# Antibody Fv variants against the RNA-binding protein KhpA from Clostridia

Target sequence: MADLNKLLTDISRSIVDDPDGVTVTEISNENGTVCFELNVSENDVGKVIGRHGRIAKAIRMVMKAAASTEGKRVSVDIR

Starting Fv (heavy H: and light L:, each numbered sequentially; unprefixed residues are the target's): VH: QVQLQQSGAELVRPGTSVKISCKASGYLLLGLPIGWVKQRPGHGLEWIGDIIIVDGETNYNEKFKGKATLTADTSSSTAYMQLSSLTSEDSAVYFCATWFRPNVYWGQGTTLTVSS VL: DIQMTQSSSSFSVSLGDRTTITCKASEDIKNRLAWFQQKPGNAPRLLISGGSTLLTGVPSRFSGSGSGKDYTLSITSLQTEDVATYYCQQDRKRPYTFGGGTKLEIK

Modelled complex:
């Protein structure tokens, strides 16, 4: 079973220029939904969002798939 | 270049519905939550919910479930809020807003007047 | 839900004076606190993020402080353009609630 925090962290570190600037914080875990906040260095924000939000969408899709194998829902906020 | 542009003022009758739009300019905004905020005179600011345009994912303040429905159209880069079963309590200015670090960008506001 | 309480709905303050607006959260919000200024007819404007980080372009007479549940916006040497309503908002977790607002007025 993949740790959802570790998964989001590993994906994000693979995308950014400053992997050490990546922080994933669990904001809440209620009603079968886990909410994460993803922080990256300011210069990396555009890399995790992507043109037209496409990278952010892909990250959210992967996280939803991983969470669903454990019967959970996940939300990711990029800050 | 980041801008949120809202549809114009609405004057409507009680019991009807209205749909307010918020067009996002800025190629990164489609991946960020677009929030909706209500402001009535004397009642301050209330967060209604948010939506991510690119995937349609929504979060609602429980107080507004059943009143507000958030949708989006990716091709037009537009978020929508529909308010149903309108009463005088729904008369307010409605804003869309998005956090795009380091700032928060706000639409200009849409005034809704519900009048007999 | 996290409740946000601003201690006063209005202040009357003399020009040039210092004023302080407080905001209390019902639980620890880990510095996830923003201060907004709003003038009539306009959308809110971000002044302070993260409890204490001043946004570029905001006058240095504004400052934010606090941690945990208790946060403060300070305005030193009040100017006429500072007459407005001030709101705090937590963005720690949804719903992202606002304080009730504090209107600053000139004596």
């Amino acid at each position: 079973m993949a740790d959802l925090n570790k998964l989001l962290t590993d994906i994000s570190r693979s995308i950014v220029d400053d992997p050490d600037g990546v922080t994933v914080t669990e904001i809440s875990n209620e009603n079968g939904t886990v909410c994460f906040e993803l922080n990256v260095s300011e210069n990396d924000v555009g890399k995790v969002i992507g043109r037209h939000g496409r990278i952010a969408k892909a990250i959210r899709m992967v996280m939803k798939a991983a969470a669903s194998t454990e019967g959970k829902r996940v939300s990711v906020d990029i800050r | 270049q980041v801008q949120l542009q809202q549809s114009g003022a609405e004057l409507v009758r009680p019991g009807t519905s209205v749909k307010i739009s918020c067009k996002a300019s800025g190629y990164l905004l489609l991946g960020l939550p677009i929030g909706w905020v209500k402001q009535r005179p004397g009642h301050g600011l209330e967060w209604i919910g948010d939506i991510i345009i690119v995937d349609g994912e929504t979060n609602y303040n429980e107080k507004f479930k059943g009143k507000a429905t958030l949708t989006a159209d990716t091709s037009s880069s537009t978020a929508y809020m529909q308010l149903s079963s309108l009463t005088s309590e729904d008369s307010a200015v409605y804003f869309c807003a998005t956090w795009f670090r380091p700032n928060v960008y706000w639409g200009q506001g849409t005034t809704l007047t519900v009048s007999s | 839900d996290i409740q946000m309480t601003q201690s006063s709905s209005s202040f009357s303050v003399s020009l040039g004076d210092r004023t302080t607006i407080t905001c209390k959260a019902s639980e620890d919000i880990k510095n996830r606190l923003a201060w907004f200024q709003q003038k009539p007819g306009n959308a809110p404007r971000l002044l302070i993020s993260g409890g204490s980080t001043l946004l570029t372009g905001v006058p240095s007479r504004f400052s934010g402080s606090g941690s945990g549940k208790d946060y403060t916006l300070s305005i030193t040497s009040l100017q006429t353009e500072d007459v407005a309503t001030y709101y705090c908002q937590q963005d720690r977790k949804r719903p992202y609630t606002f304080g009730g607002g504090t209107k600053l007025e000139i004596k």

All structures and outcomes here were computed rather than measured.

## H:P102R/L:R94P

In models of the complex, this variant bound about as favorably as the starting design, which remained the current lead. In CDR-H3, H:Pro102 had grazed Glu42, whereas H:Arg102 brushed Ile27 and Glu30. In CDR-L3, L:Pro94 gave up the arginine's salt bridge to Asp77. The Fv adopted a different pose, so the tie said little about that bridge's value.

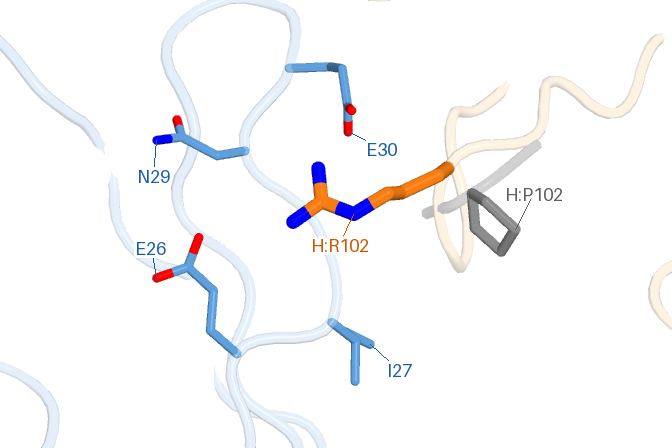
H:P102R near Ile27 and Glu30, with the old binder laid onto the new pose (old side chain gray, new orange, target residues blue). The close-ups each come from a single predicted structure, whose polar contacts are dashed; the text follows the consensus of the predictions, so the two can differ.

## H:I52E/L:K93L

With these changes, the Fv was predicted to bind far less tightly. H:Ile52 in CDR-H2 had packed against the helical Arg60, and L:Lys93 in CDR-L3 had just reached Ile27. The variant had no reliable pose, and neither change could be blamed individually.

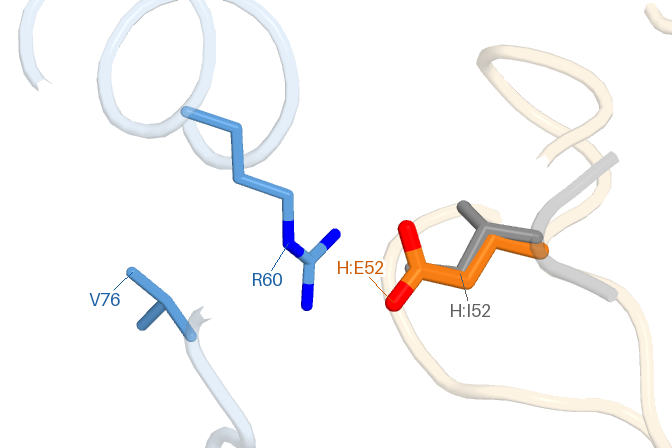
H:I52E with Arg60 and Val76.

## H:D55E/H:E57Y

This variant's predicted affinity was lower than the current lead's. In CDR-H2, H:Asp55 had rested against Lys57 while H:Glu57 formed a salt bridge with Lys64. The changes lengthened one acid and removed the other from beside a basic helix, but the pose was too uncertain to show what mattered.

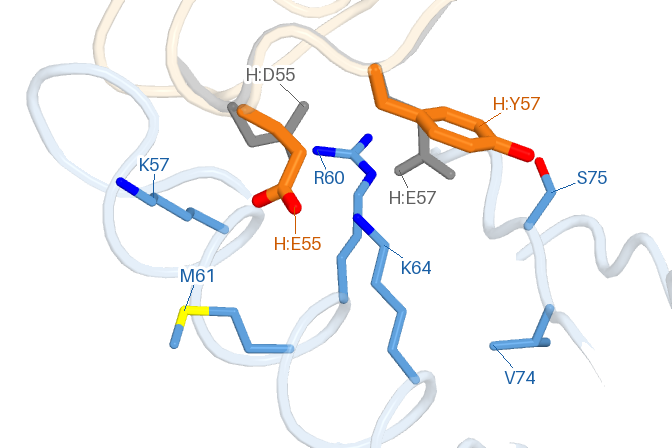
H:D55E/H:E57Y laid onto the earlier design's pose, near Lys57, Arg60 and Lys64.

## H:L28Y

The prediction for H:L28Y was an improvement, and it became the current lead. Like the leucine, H:Tyr28 in CDR-H1 packed against Gly46, Ile49 and Gly50, where a helix runs into a loop. Glycines leave the backbone exposed, and a flat ring probably covered that surface better than a branched side chain.

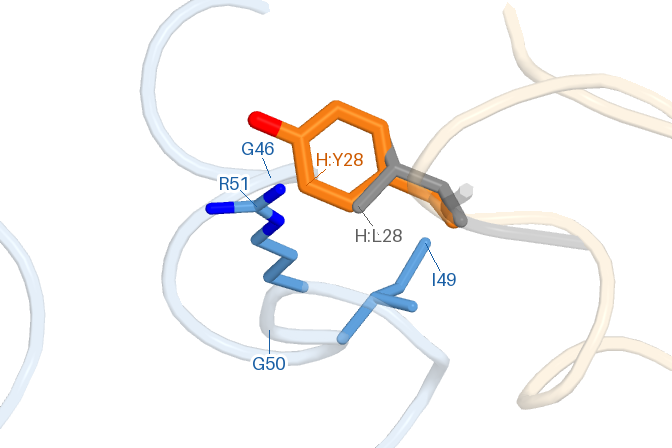
H:L28Y with Gly46, Ile49, Gly50 and Arg51.

## H:G31E/H:F100R

This pair was expected to bind much worse than the current lead. H:Gly31 had made a backbone hydrogen bond to Arg60; H:Glu31 instead lay against Ile49 and Gly53, which offer no countercharge. H:Phe100 had skimmed Val45 and Ile49, but H:Arg100 found no stable partner.

The interface also shifted. H:Tyr27 lost Arg51 and His52, and H:Tyr28 lost Gly50. New contacts formed with Ile78 and Asp77, including a like-charge approach of H:Asp50 to the latter. Either new charge may have been ill suited to the nonpolar patch around Ile49.

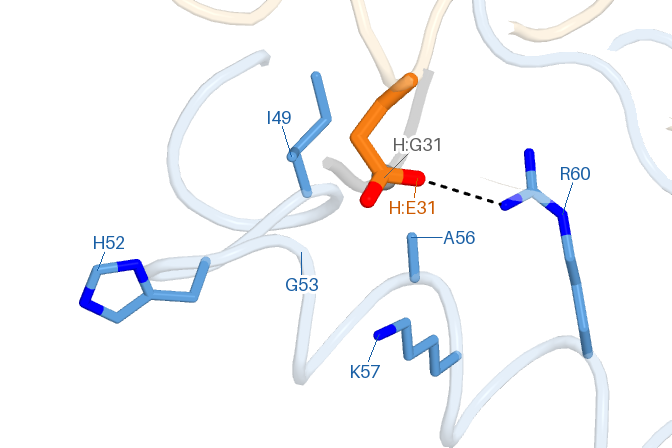
H:G31E with Ile49, Gly53 and Arg60.

## H:P102F

In the modelled complex, H:P102F bound less favorably than the current lead. The phenylalanine packed against Glu42, which the proline had only grazed, and H:Tyr27 and H:Trp99 gained packing. However, neighboring H:Arg101 lost its hydrogen bonds to the Val40 and Arg79 backbone, and L:Asp91 lost a backbone hydrogen bond with Arg79. The rigid proline may have helped position the loop for these polar contacts.

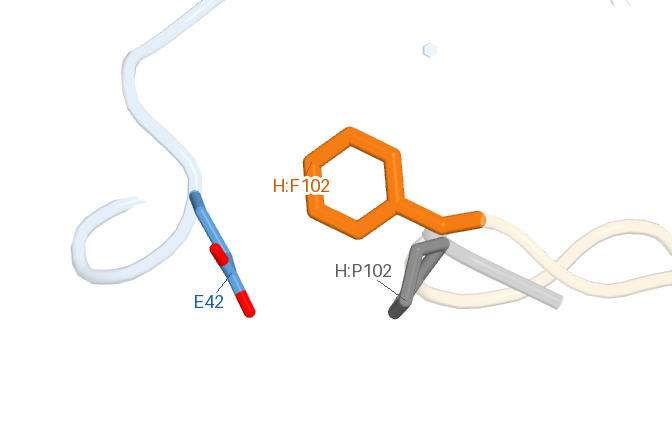
H:P102F with Glu42.

## H:L30I/H:R101G

With these changes, predicted binding was far weaker. H:Leu30 had packed against His52. H:Arg101 had hydrogen-bonded to Asn39 and the backbone of Val40, Ser41 and Arg79, while also leaning on Glu42. No dependable pose emerged. Removing the arginine was the more drastic change, though this pair could not establish it as the cause.

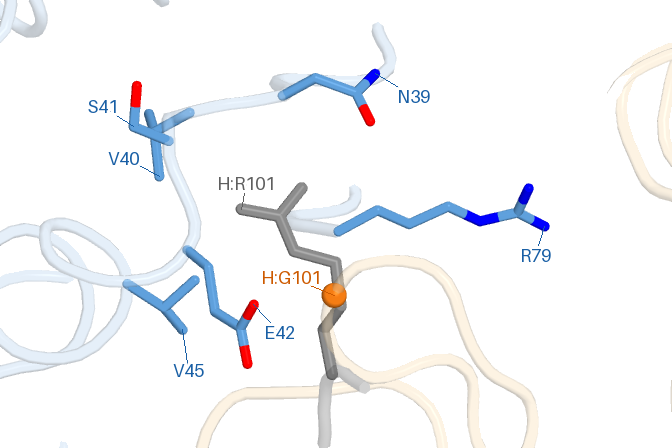
H:R101G with Asn39, Val40, Ser41, Glu42 and Arg79.

## H:L32E/H:I52L

Computed affinity fell below that of the current lead. H:Glu32 still packed against Ile49 and H:Leu52 against Arg60, yet H:Tyr27 lost Arg51 and His52, and H:Tyr28 lost Gly50. A carboxylate beside hydrophobic Ile49 may have unsettled CDR-H1, although the reshaped side chain at H:52 could also have contributed.

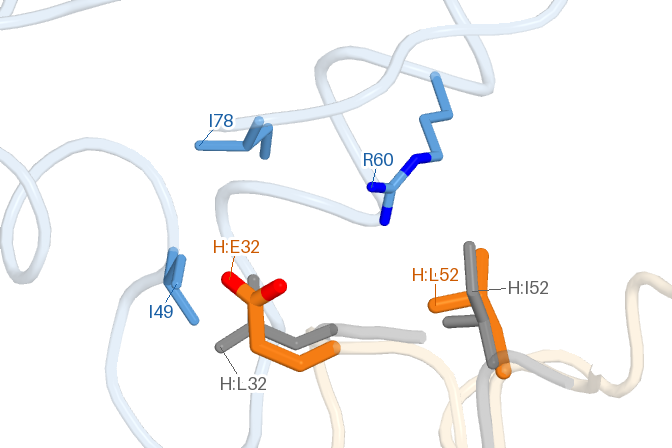
H:L32E/H:I52L with Ile49, Arg60 and Ile78.

## L:R92Y

L:R92Y was predicted to improve on the current lead and replaced it. L:Arg92 in CDR-L3 had made only glancing contact with Ile27, on a target strand, whereas L:Tyr92 packed against it. An aromatic face was plausibly a better partner for this hydrocarbon side chain than a flexible, charged arginine.

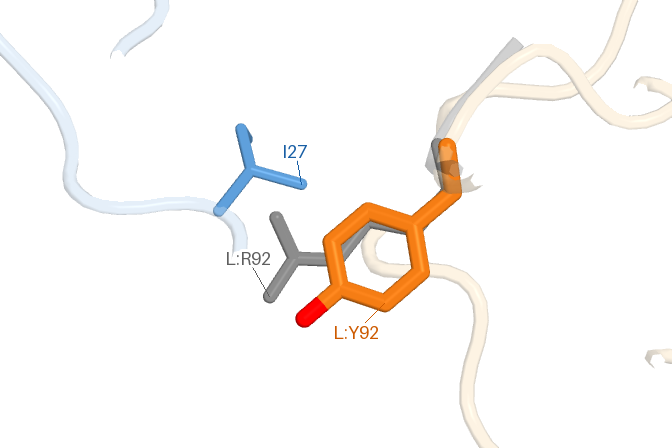
L:R92Y with Ile27.

## H:V54Y

This variant was expected to bind much worse. H:Val54 in CDR-H2 had packed against Lys57 alone. The tyrosine reached Gly53 and Arg54 as well, but adjacent H:Asp55 lost its contact with Lys57. The ring may have been too bulky for the loop to settle against the helix.

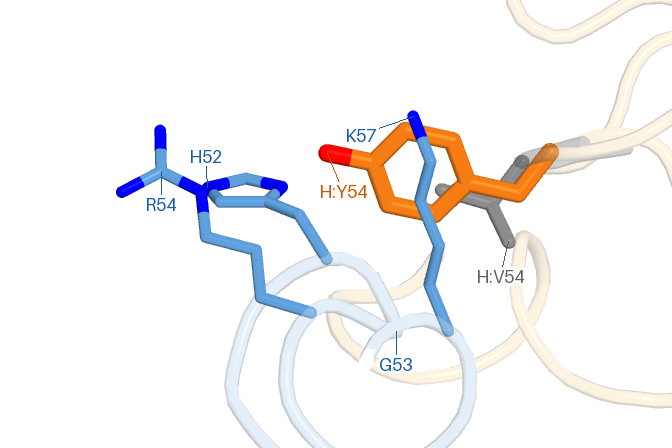
H:V54Y with Gly53, Arg54 and Lys57.

## H:R101G

Modelled on its own, H:R101G bound far less favorably than the current lead. Glycine kept none of the arginine's hydrogen bonds to Asn39, Val40, Ser41 and Arg79, nor its packing against Arg79. H:Phe100 also came off Ile49, and new packing by H:Leu32 on Ile78 and L:Asp91 on Arg79 did not compensate.

A guanidinium group can donate hydrogen bonds to several oxygens at once, which likely made H:Arg101 an anchor. Its removal could also account for the earlier H:L30I/H:R101G result.

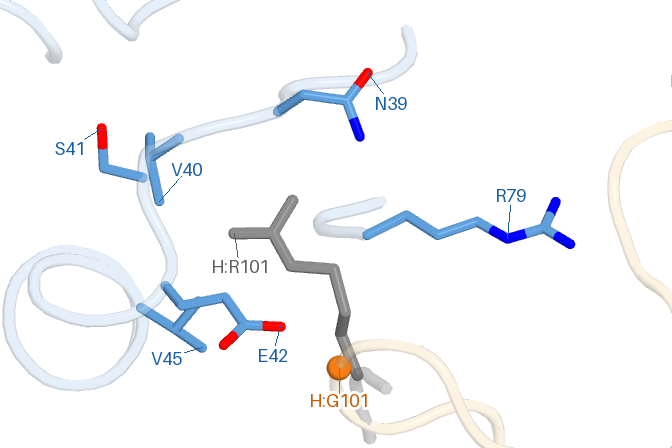
H:R101G with Asn39, Val40, Ser41 and Arg79.

## H:L30Q/H:W99R

With this pair, the Fv was predicted to bind more tightly, and both changes were carried into the current lead. H:Gln30 kept the leucine's packing against His52, offering a more polar partner for the histidine. H:Trp99 in CDR-H3 had packed against Arg79, whereas H:Arg99 put a like charge beside it, and H:Phe100 lost packing on Ile49. These contacts did not explain the gain, and neither change could take sole credit.

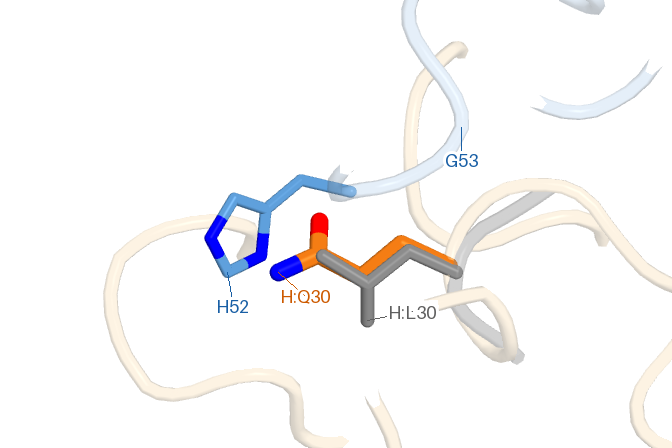
H:L30Q with His52 and Gly53.

## H:R99L

Predicted affinity was essentially unchanged, so H:Arg99 stayed. Leucine removed the like-charge pairing and only brushed Arg79, while H:Arg101 gained packing there. The positive charge at H:99 therefore seemed dispensable. The preceding gain may have come from H:Gln30 or from losing the bulky tryptophan.

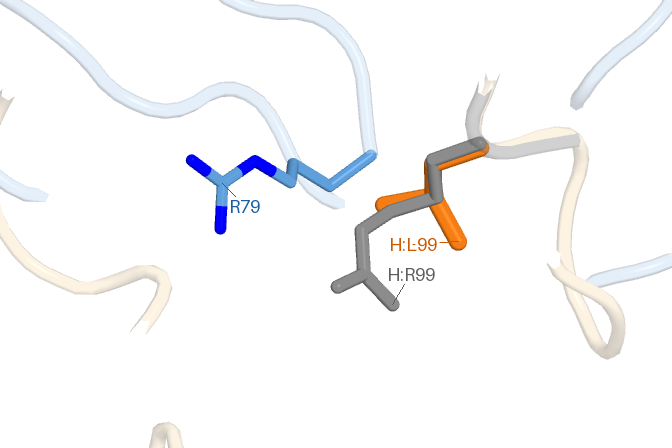
H:R99L with Arg79.

## H:F100T

The prediction for H:F100T was a decline from the current lead. H:Phe100 had touched Val45 and Ile49 only lightly, and threonine made no lasting contact. H:Tyr28 also lost Gly50, and H:Arg101 lost its hydrogen bond to Asn39. The ring probably supported the surrounding loops more than its direct contacts suggested, consistent with the earlier variant containing H:F100R.

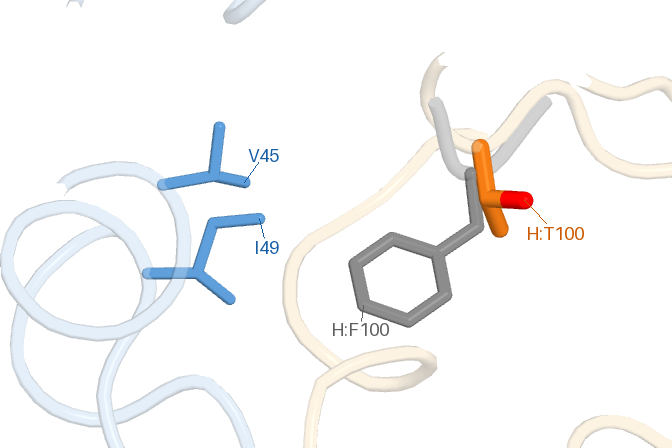
H:F100T with Val45 and Ile49.

## H:I52D

This variant was expected to bind much worse. Aspartate replaced the isoleucine's packing on Arg60 with a salt bridge. Although H:Pro102 gained packing on Glu42 and L:Asp91 on Arg79, H:Asp55 lost Lys57, H:Glu57 lost its bridge to Lys64, and L:Tyr92 left Ile27. Nonpolar packing apparently served this position better than an ion pair, which also fitted the variant containing H:I52E.

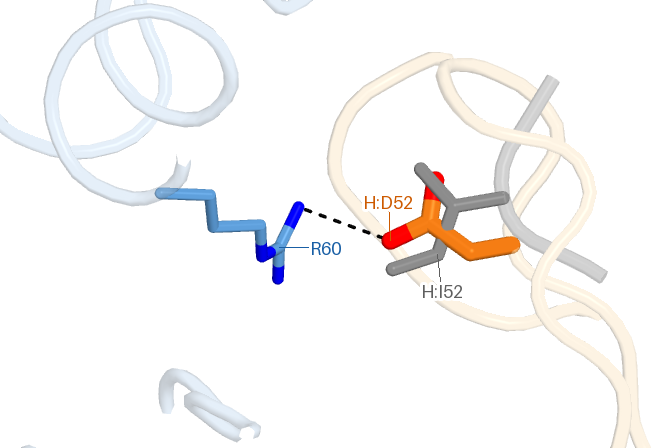
H:I52D with Arg60.

## H:Y27Q/H:I52D

In models of the complex, this pair bound far less favorably than the current lead. H:Gln27 preserved the tyrosine's packing on Arg51 and its backbone-to-backbone hydrogen bond with His52, and H:Asp52 again paired with Arg60. H:Asp55 exchanged Lys57 for a bridge to Lys64, H:Tyr28 and H:Pro102 gained packing, and L:Tyr96 lost its hydrogen bond to Asp77. H:I52D alone had been very costly, so the effect of H:Y27Q remained unclear.

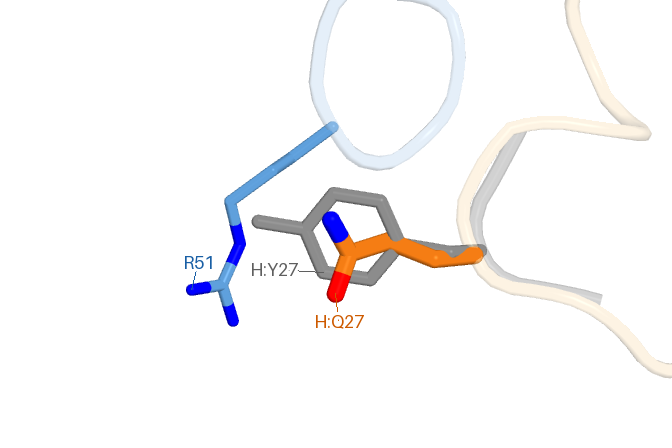
H:Y27Q with Arg51.

## H:E57Q

With H:E57Q, the Fv was predicted to bind about as tightly as the current lead, which was kept. Glutamine gave up the salt bridge to Lys64 and only grazed Arg60 and Ser75. That bridge evidently contributed little, perhaps because water competed for both charges.

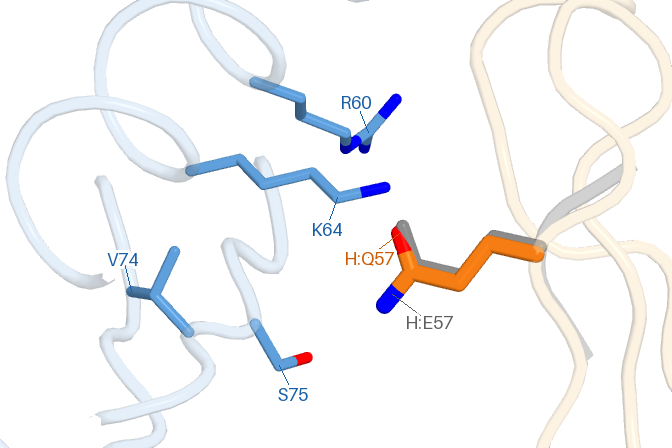
H:E57Q with Arg60, Lys64 and Ser75.

## Final design

The best design carried H:L28Y/H:L30Q/H:W99R/L:R92Y. It had a confidently modelled interface and was predicted to bind far better than the starting Fv.

Final sequence: VH: QVQLQQSGAELVRPGTSVKISCKASGYYLQGLPIGWVKQRPGHGLEWIGDIIIVDGETNYNEKFKGKATLTADTSSSTAYMQLSSLTSEDSAVYFCATRFRPNVYWGQGTTLTVSS VL: DIQMTQSSSSFSVSLGDRTTITCKASEDIKNRLAWFQQKPGNAPRLLISGGSTLLTGVPSRFSGSGSGKDYTLSITSLQTEDVATYYCQQDYKRPYTFGGGTKLEIK

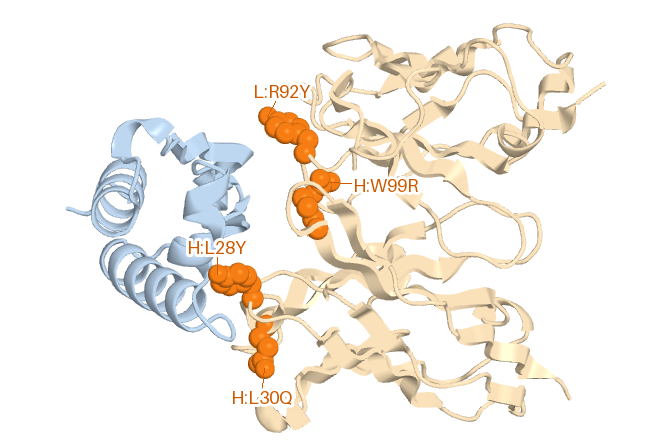
The final complex, with the target pale blue, the binder pale orange and side chains that differ from the start as orange spheres.

## What the predictions favor

The predictions favored tyrosine at H:28 over the Gly46/Ile49/Gly50 surface and at L:92 against Ile27. They also favored arginine at H:101, hydrogen-bonding to Asn39 and the Val40 and Ser41 backbone, flanked by H:Phe100 and H:Pro102. Against the basic helix, they preferred compact hydrophobic side chains: H:Ile52 on Arg60 and H:Val54 on Lys57.

The final model also retained H:Tyr27 and H:Gln30 on the Arg51–His52 loop, H:Gly31 at Arg60 and H:Leu32 on Ile49. The light chain supplied salt bridges from L:Arg32 to Glu37, L:Asp91 to Arg79 and L:Arg94 to Asp77, though none was tested alone. H:57 tolerated glutamate or glutamine, and H:99 arginine or leucine.

The changes to avoid, by these predictions, were removing H:Arg101 or the H:Phe100 ring, placing an acid at H:52, and adding a bulky ring at H:54 or H:102. New charges near Ile49 were also suspect, although they were tried only in pairs of changes. Added contacts were repeatedly not enough when established ones nearby were lost.